# Side-chain preferences of a minibinder against a helix-turn-helix DNA binding protein

A surface built largely from loops poses a mixed chemical problem. At this site on a helix-turn-helix DNA binding protein, hydrophobic side chains lay among backbone polar groups and charges of both signs. A binder had to cover the former while satisfying the latter, and variants of a 67-residue minibinder were compared on that task. All structures and effects on binding were computed, and none was tested by experiment.

Target sequence: MMRALTVRQPYAWQIINQGKDIENRTRNIAGKYRGPVAIHAALKADEAALARLPMHAPGWVTAPRVFDYGVILGVVDLVEVHQSAPFCCGSDWGELLWGGYHLVLANPRPIPLNTQPRCRGALGLWTPSADILARLQAVA

Starting binder: RSRRALRKLKRKLDQYEEMAAEARRALASGSVDGADDDERRAEYLLVLSNPGQYEEAKAMYERRMRQ

In silico complex, binder last:
Amino acid sequence: MMRALTVRQPYAWQIINQGKDIENRTRNIAGKYRGPVAIHAALKADEAALARLPMHAPGWVTAPRVFDYGVILGVVDLVEVHQSAPFCCGSDWGELLWGGYHLVLANPRPIPLNTQPRCRGALGLWTPSADILARLQAVA
Amino acid sequence: RSRRALRKLKRKLDQYEEMAAEARRALASGSVDGADDDERRAEYLLVLSNPGQYEEAKAMYERRMRQ
Repeated sequence: MMRALTVRQPYAWQIINQGKDIENRTRNIAGKYRGPVAIHAALKADEAALARLPMHAPGWVTAPRVFDYGVILGVVDLVEVHQSAPFCCGSDWGELLWGGYHLVLANPRPIPLNTQPRCRGALGLWTPSADILARLQAVA
Repeated sequence: RSRRALRKLKRKLDQYEEMAAEARRALASGSVDGADDDERRAEYLLVLSNPGQYEEAKAMYERRMRQ
């Protein structure tokens, strides 16, 4: 059964649209689960990360001025989980958080804006309601 | 020697230093004491409580830069 992960903006958008292939967490919230994960945009943003986004970068057309919140942006595959270490992986998105975990994500599949399910998030790797799951299958 | 790997390690060291500074400010101001801030607060506490990993990574970087 497909799981979901609630992620603050801009990171949720970056996972789906900018090749962010690591989600950094303090615990192994996935356990042994591997497979499809819906990326849900939290209601709160990481304001410090928003402030660091380039205003006129070459990727200007790829980062929206206004992010979406409280919706599922797309689906990824959770392919690996490992503890953070200096050379644990080659990703630029992995943070150096000893005792922390890297959730390795692949195959981002965006959901068109007009069909993105609006729903509440939950802590950890959660299971969407049957209604939301049905909508995700129709879009996948 | 892989200069790409060293550049990535340097970026992660810089990122850690930025996160540590942000963590100190956020924890001191109480800006992450809300009920919906538990993961962010845990991340900040982990960053500040784990200087050994940072120091080890920094030493590795400095040794390889001298080679």

In the starting model, binder helix 1 ran along the target loop containing Phe87, Asp92 and Leu96. Helix 2 met target Thr26 and Leu97, and helix 3 reached target Pro86, Phe87 and Trp98. Each trial applied a mutation to the running best, initially this design, and was judged against it.

## The start of helix 2

In trial 1, Arg40→Asp was predicted to be tolerated, ranking about level with the starting design. The binder's arginine had formed a salt bridge with target Asp46 while lying near the like charge of target Arg8. Aspartate paired with target Arg8 instead. One ion pair apparently compensated for the other, and Arg40 was retained.

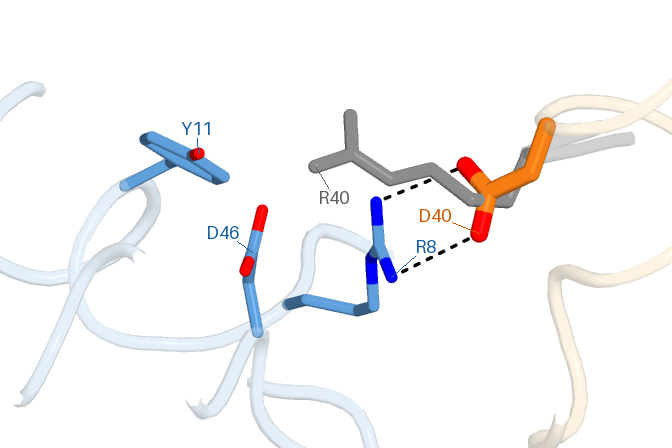
Arg40→Asp is shown with the old side chain in gray, the new one in orange, and target Arg8, Tyr11 and Asp46 in blue. Only one of the repeated predictions is pictured each time, with dashes for its possible hydrogen bonds; the text goes by what most predictions agree on, which may be fewer bonds.

Trial 2, Ala42→Arg, ranked far higher and became the running best. Like alanine, arginine rested against target Thr26, although it also brought a positive charge near target Arg27. Elsewhere, binder Tyr54 gained contact with target Trp98. The longer side chain may have covered enough surface to outweigh the repulsion, but the contacts only partly explained so large a gain.

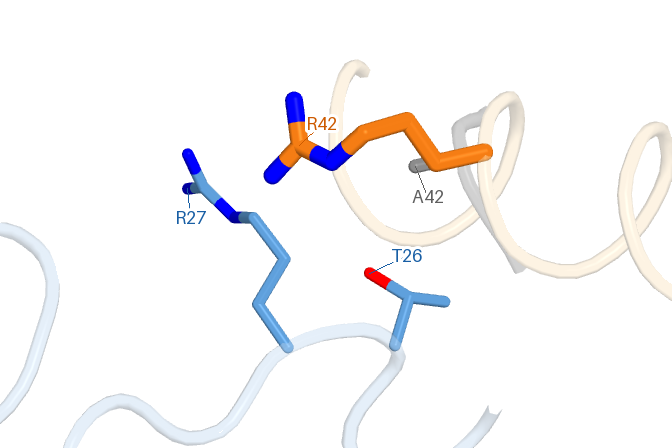
Ala42→Arg is shown beside target Thr26 and Arg27.

Arg42→Pro, in trial 3, was predicted to be severely damaging and was discarded. Arginine had lain against target Thr26, whereas the proline variant could not be placed reliably on the target. Proline lacks an amide hydrogen and restricts the backbone, so it probably distorted helix 2 in a way that alanine and arginine did not.

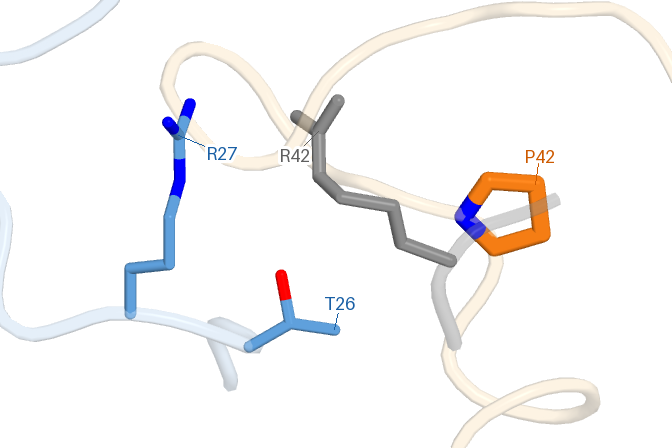
Arg42→Pro is overlaid on the earlier design's pose, with target Thr26 and Arg27.

## The target loop from Pro86 to Gly99

Trial 4 introduced Ala5→Trp in helix 1, which ranked far lower than the running best. Alanine had sat against target Phe87, and with tryptophan the model found no dependable binding arrangement. A space suited to a methyl group was probably too tight for an indole ring, and Ala5 stayed.

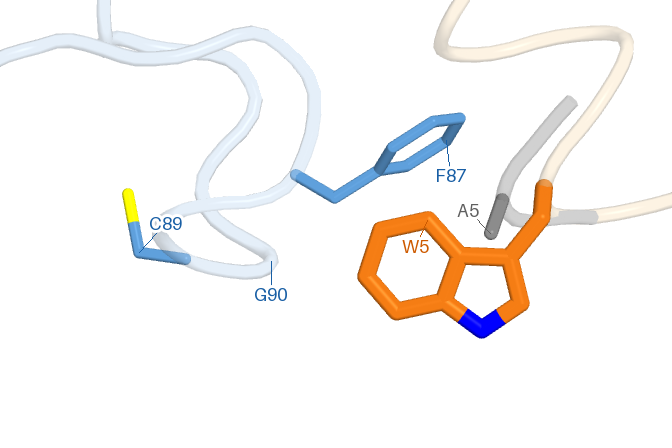
Ala5→Trp is shown with target Phe87, Cys89 and Gly90.

In trial 5, Leu46→Val in helix 2 underperformed badly in silico and was not kept. Leucine had spanned target Thr26, Leu97, Trp98 and Gly99, joining separate stretches of the target chain. The valine variant's placement was uncertain. Being shorter and branched at the β-carbon, valine may have both fallen short of these residues and suited the helix less well.

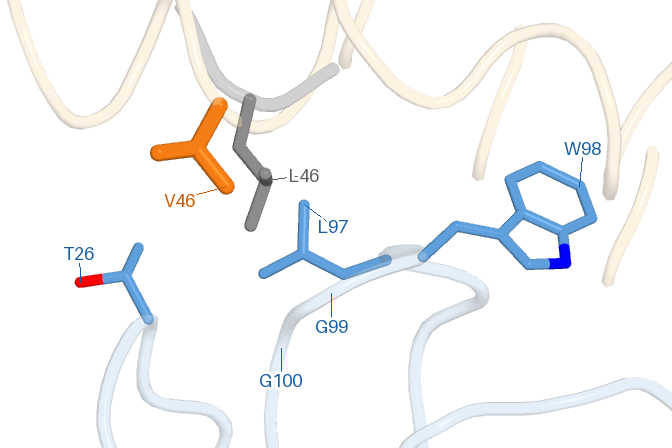
Leu46→Val is overlaid on the earlier design's pose, with target Thr26, Leu97, Trp98 and Gly99.

Met60→Phe in helix 3, trial 6, was predicted to be neutral. Methionine had touched target Pro86 and Phe87, while phenylalanine touched only Phe87. Contact between the aromatic rings may have offset the loss at Pro86, suggesting some freedom of hydrophobic shape here. The running best kept Met60.

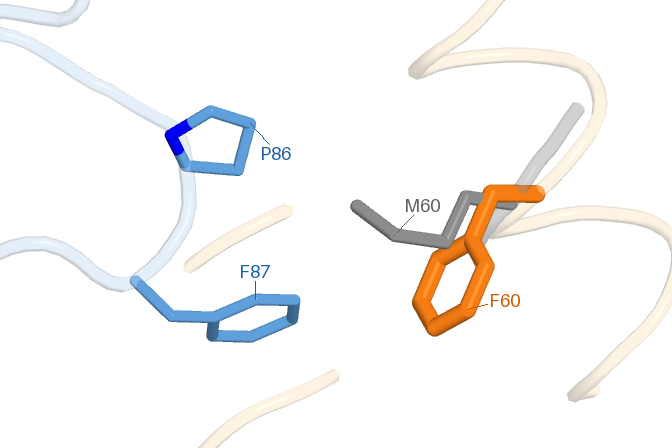
Met60→Phe is shown beside target Pro86 and Phe87.

Trial 7, Lys12→Arg in helix 1, was expected to hurt binding greatly. Lysine had donated hydrogen bonds to the backbone of target Ser91 and Gly94 and had lain along target Leu96. Arginine preserved the charge but gave no well-defined complex. Its broad, flat guanidinium group perhaps could not fit where the compact ammonium group had, and Lys12 remained.

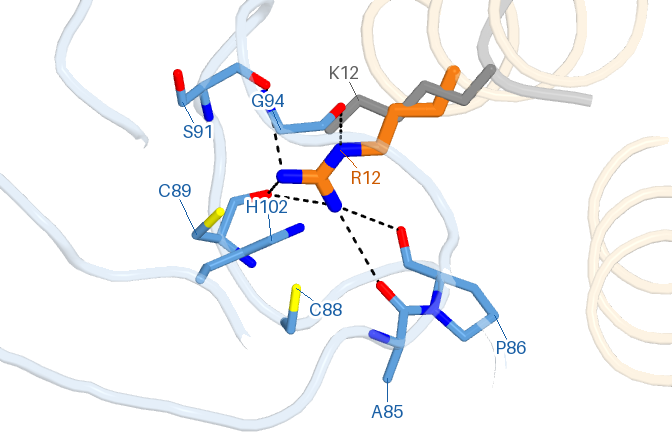
Lys12→Arg is shown among target residues including Cys88, Cys89, Ser91 and Gly94.

Leu46→Thr, in trial 8, ranked far lower and was set aside. In place of leucine's packing against target Thr26 and Leu97 to Gly99, no trustworthy interface emerged. Threonine has roughly the shape of valine but carries a hydroxyl. Since both fared poorly, short reach or β-branching seemed a likelier cause than polarity alone.

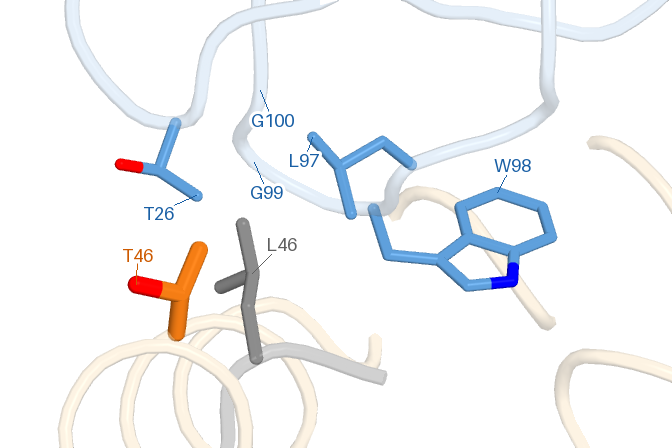
Leu46→Thr is shown with target Thr26, Leu97, Trp98 and Gly99.

## The acidic residues Asp46, Asp92 and Glu95 of the target

In trial 9, Arg40→Ala was predicted to be strongly damaging and was rejected. It removed helix 2's salt bridge to target Asp46 and left the binder's position unresolved. Because aspartate had been tolerated, this position may have needed an ion pair with either target Asp46 or target Arg8. That inference was tentative, as aspartate was tested before binder Arg42 was present.

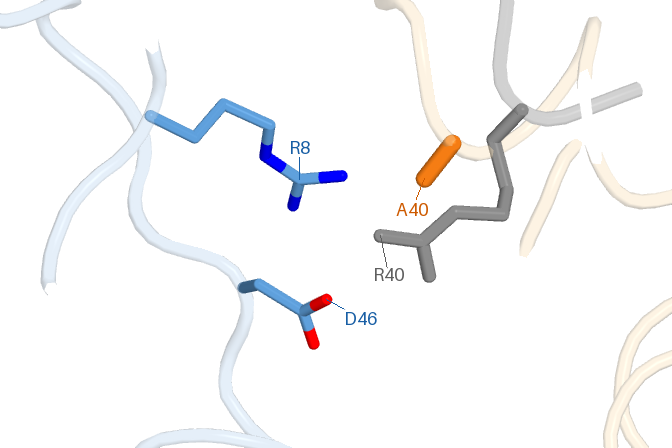
Arg40→Ala is shown with target Arg8 and Asp46.

Trial 10, Lys8→Arg in binder helix 1, outperformed the running best in silico and was carried forward. Arginine kept lysine's hydrogen bond to the backbone of target Gly90 and its salt bridge with target Asp92, and it added packing against Gly90. Its flat end plausibly suited the surface left open by glycine. Contacts also shifted along helix 2, where binder Arg42 gained a hydrogen bond to target Thr26 and binder Glu43 lost its packing with target Leu97, so the effect may not have been purely local.

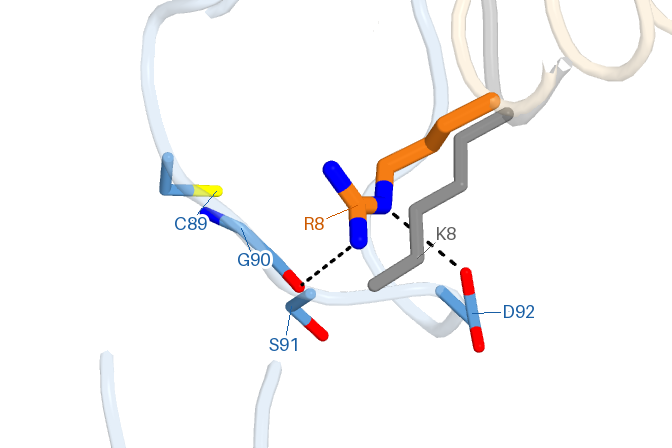
Binder Lys8→Arg is shown with target Cys89, Gly90, Ser91 and Asp92.

With Met19→Lys in helix 1, the trial 11 design was predicted to bind more tightly and became the running best. Methionine had only grazed target Glu95 and Leu97, whereas lysine formed a salt bridge with Glu95. Nearby, binder Tyr16 gained contact with target Leu96 and binder Glu22 paired with target Arg52. Supplying the target's acid with a complementary charge probably helped to seat this part of the helix.

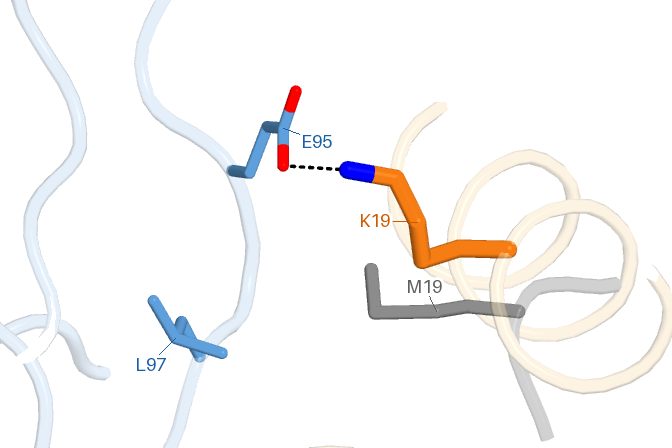
Met19→Lys is shown beside target Glu95 and Leu97.

Lys19→Tyr, in trial 12, ranked far lower, so lysine was kept. Tyrosine scarcely met target Glu95, the salt bridge was gone, and binder Tyr16 lost its packing against target Leu96 and Trp98. Taken with methionine, the result suggested that positive charge mattered more here than hydrophobic bulk.

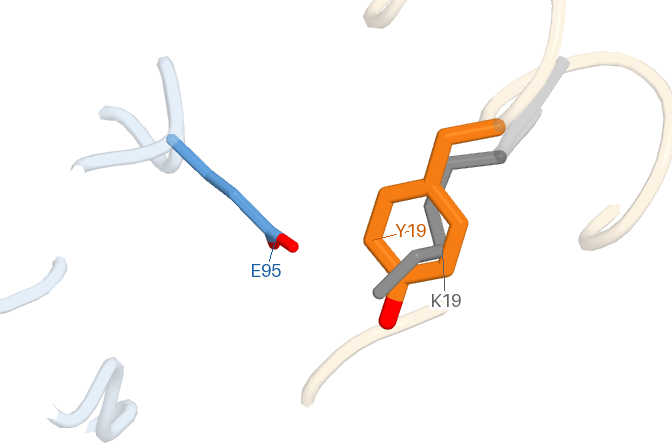
Lys19→Tyr is shown next to target Glu95.

## The binder's acidic loop

Trial 13 introduced Asp37→Trp in the loop before helix 2, and the variant was predicted to bind more weakly. Aspartate had formed salt bridges with target Arg8 and Lys44, while tryptophan found no consistent partner. Helix 1 also lost contacts, including that of binder Glu22 with target Arg52. This basic patch appeared to favor a carboxylate over a large neutral ring, and Asp37 was retained.

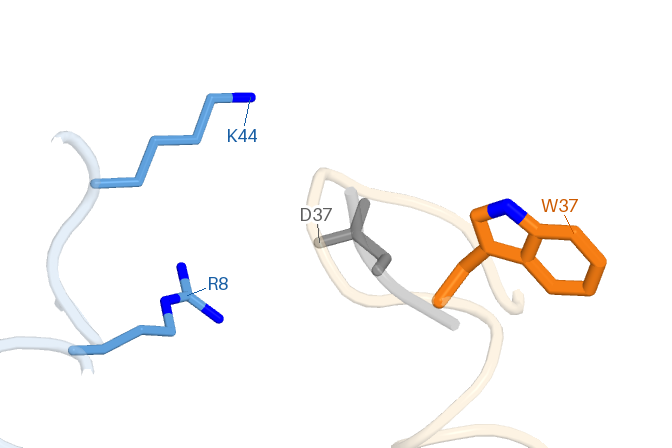
Asp37→Trp is shown with target Arg8 and Lys44.

## The target-facing sides of helices 1 and 2

In trial 14, binder Arg8→Tyr underperformed by a wide margin in silico and was dropped. Tyrosine lay against target Pro86, Phe87 and Gly90, and its hydrogen bond went to the backbone of Pro86 instead of Gly90. However, it lacked the salt bridge to target Asp92 that both lysine and arginine had made, and binder Leu9 and Leu13 lost contact with target Pro86 and Leu96, respectively. New contacts here and further along helix 1 apparently could not repay those losses.

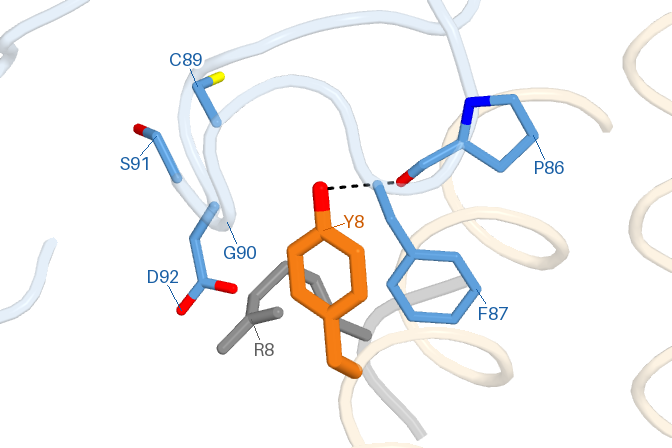
Binder Arg8→Tyr is shown with target Pro86, Phe87, Gly90 and Asp92.

Leu13→Lys in helix 1, trial 15, was expected to hurt substantially and was not adopted. Leucine had made hydrophobic contact with target Leu96, but lysine made no lasting contact with the target. Binder Tyr16 also disengaged from target Leu96 and Trp98, suggesting that the charge disturbed a wider nonpolar cluster.

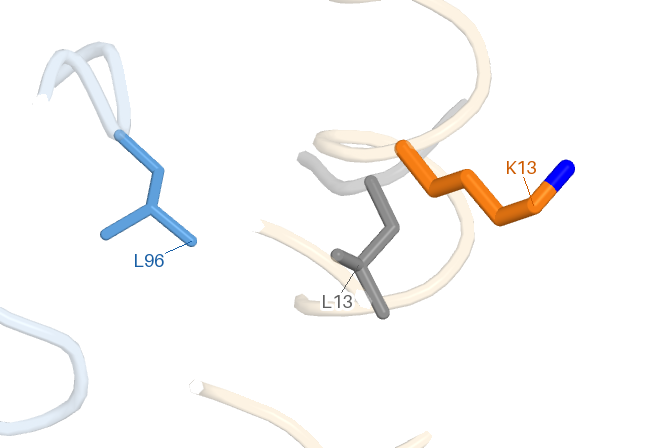
Leu13→Lys is shown beside target Leu96.

Trial 16, Glu39→Gln in helix 2, ranked far lower, leaving glutamate in place. Glutamate had rested against target Arg25 and Thr26 and formed hydrogen bonds to both the backbone and side chain of Thr26. The glutamine variant yielded no reliable binding mode. Its amide removed the negative charge and exchanged an acceptor for a donor, which may have disrupted those bonds despite the similar size.

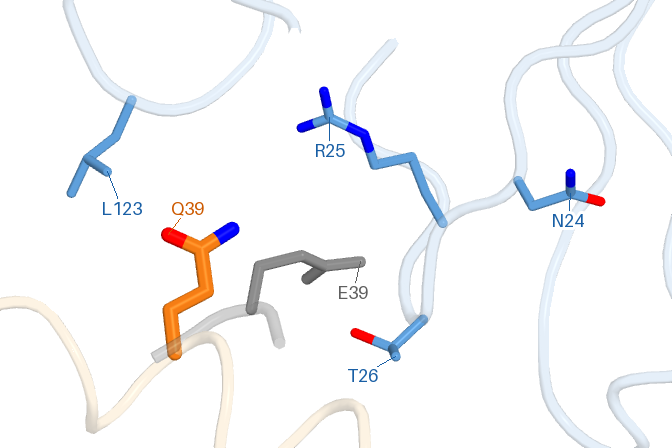
Glu39→Gln is overlaid on the earlier design's pose, with target Asn24, Arg25 and Thr26.

## The interface as a whole

The best design overall was that of trial 11, which carried Lys8→Arg/Met19→Lys/Ala42→Arg. It ranked far higher than the starting design, and its interface was predicted with confidence.

Final binder: RSRRALRRLKRKLDQYEEKAAEARRALASGSVDGADDDERRREYLLVLSNPGQYEEAKAMYERRMRQ

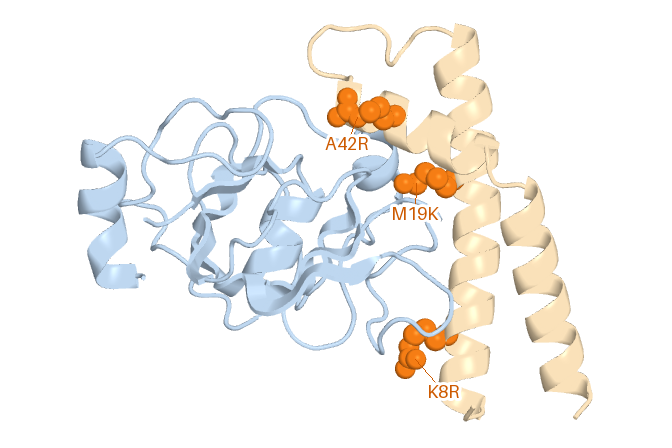
The whole final complex is shown with the target in pale blue, the binder in pale orange, and the side chains of Lys8→Arg/Met19→Lys/Ala42→Arg as orange spheres.

Along binder helix 1, the predictions favored positive side chains matched to particular partners: arginine at position 8 for target Gly90 and Asp92, lysine at 12 for the backbone of target Ser91 and Gly94, and lysine at 19 for target Glu95. Further along the binder, they favored aspartate at 37 for target Arg8 and Lys44, with glutamate at 39 and arginine at 42 around target Thr26. Binder position 40 appeared to accept a charge of either sign.

The preferred nonpolar contacts came from a small residue at binder position 5 against target Phe87, leucine at 13 against target Leu96, and leucine at 46 between target Thr26 and Leu97. Binder position 60 accepted methionine or phenylalanine. The predictions disfavored bulk at 5, charge at 13, proline at 42, short β-branched residues at 46, and neutral replacements for the salt bridges at 8, 19, 37 and 40. At positions 12 and 39, even a close chemical relative was predicted to be a poor substitute.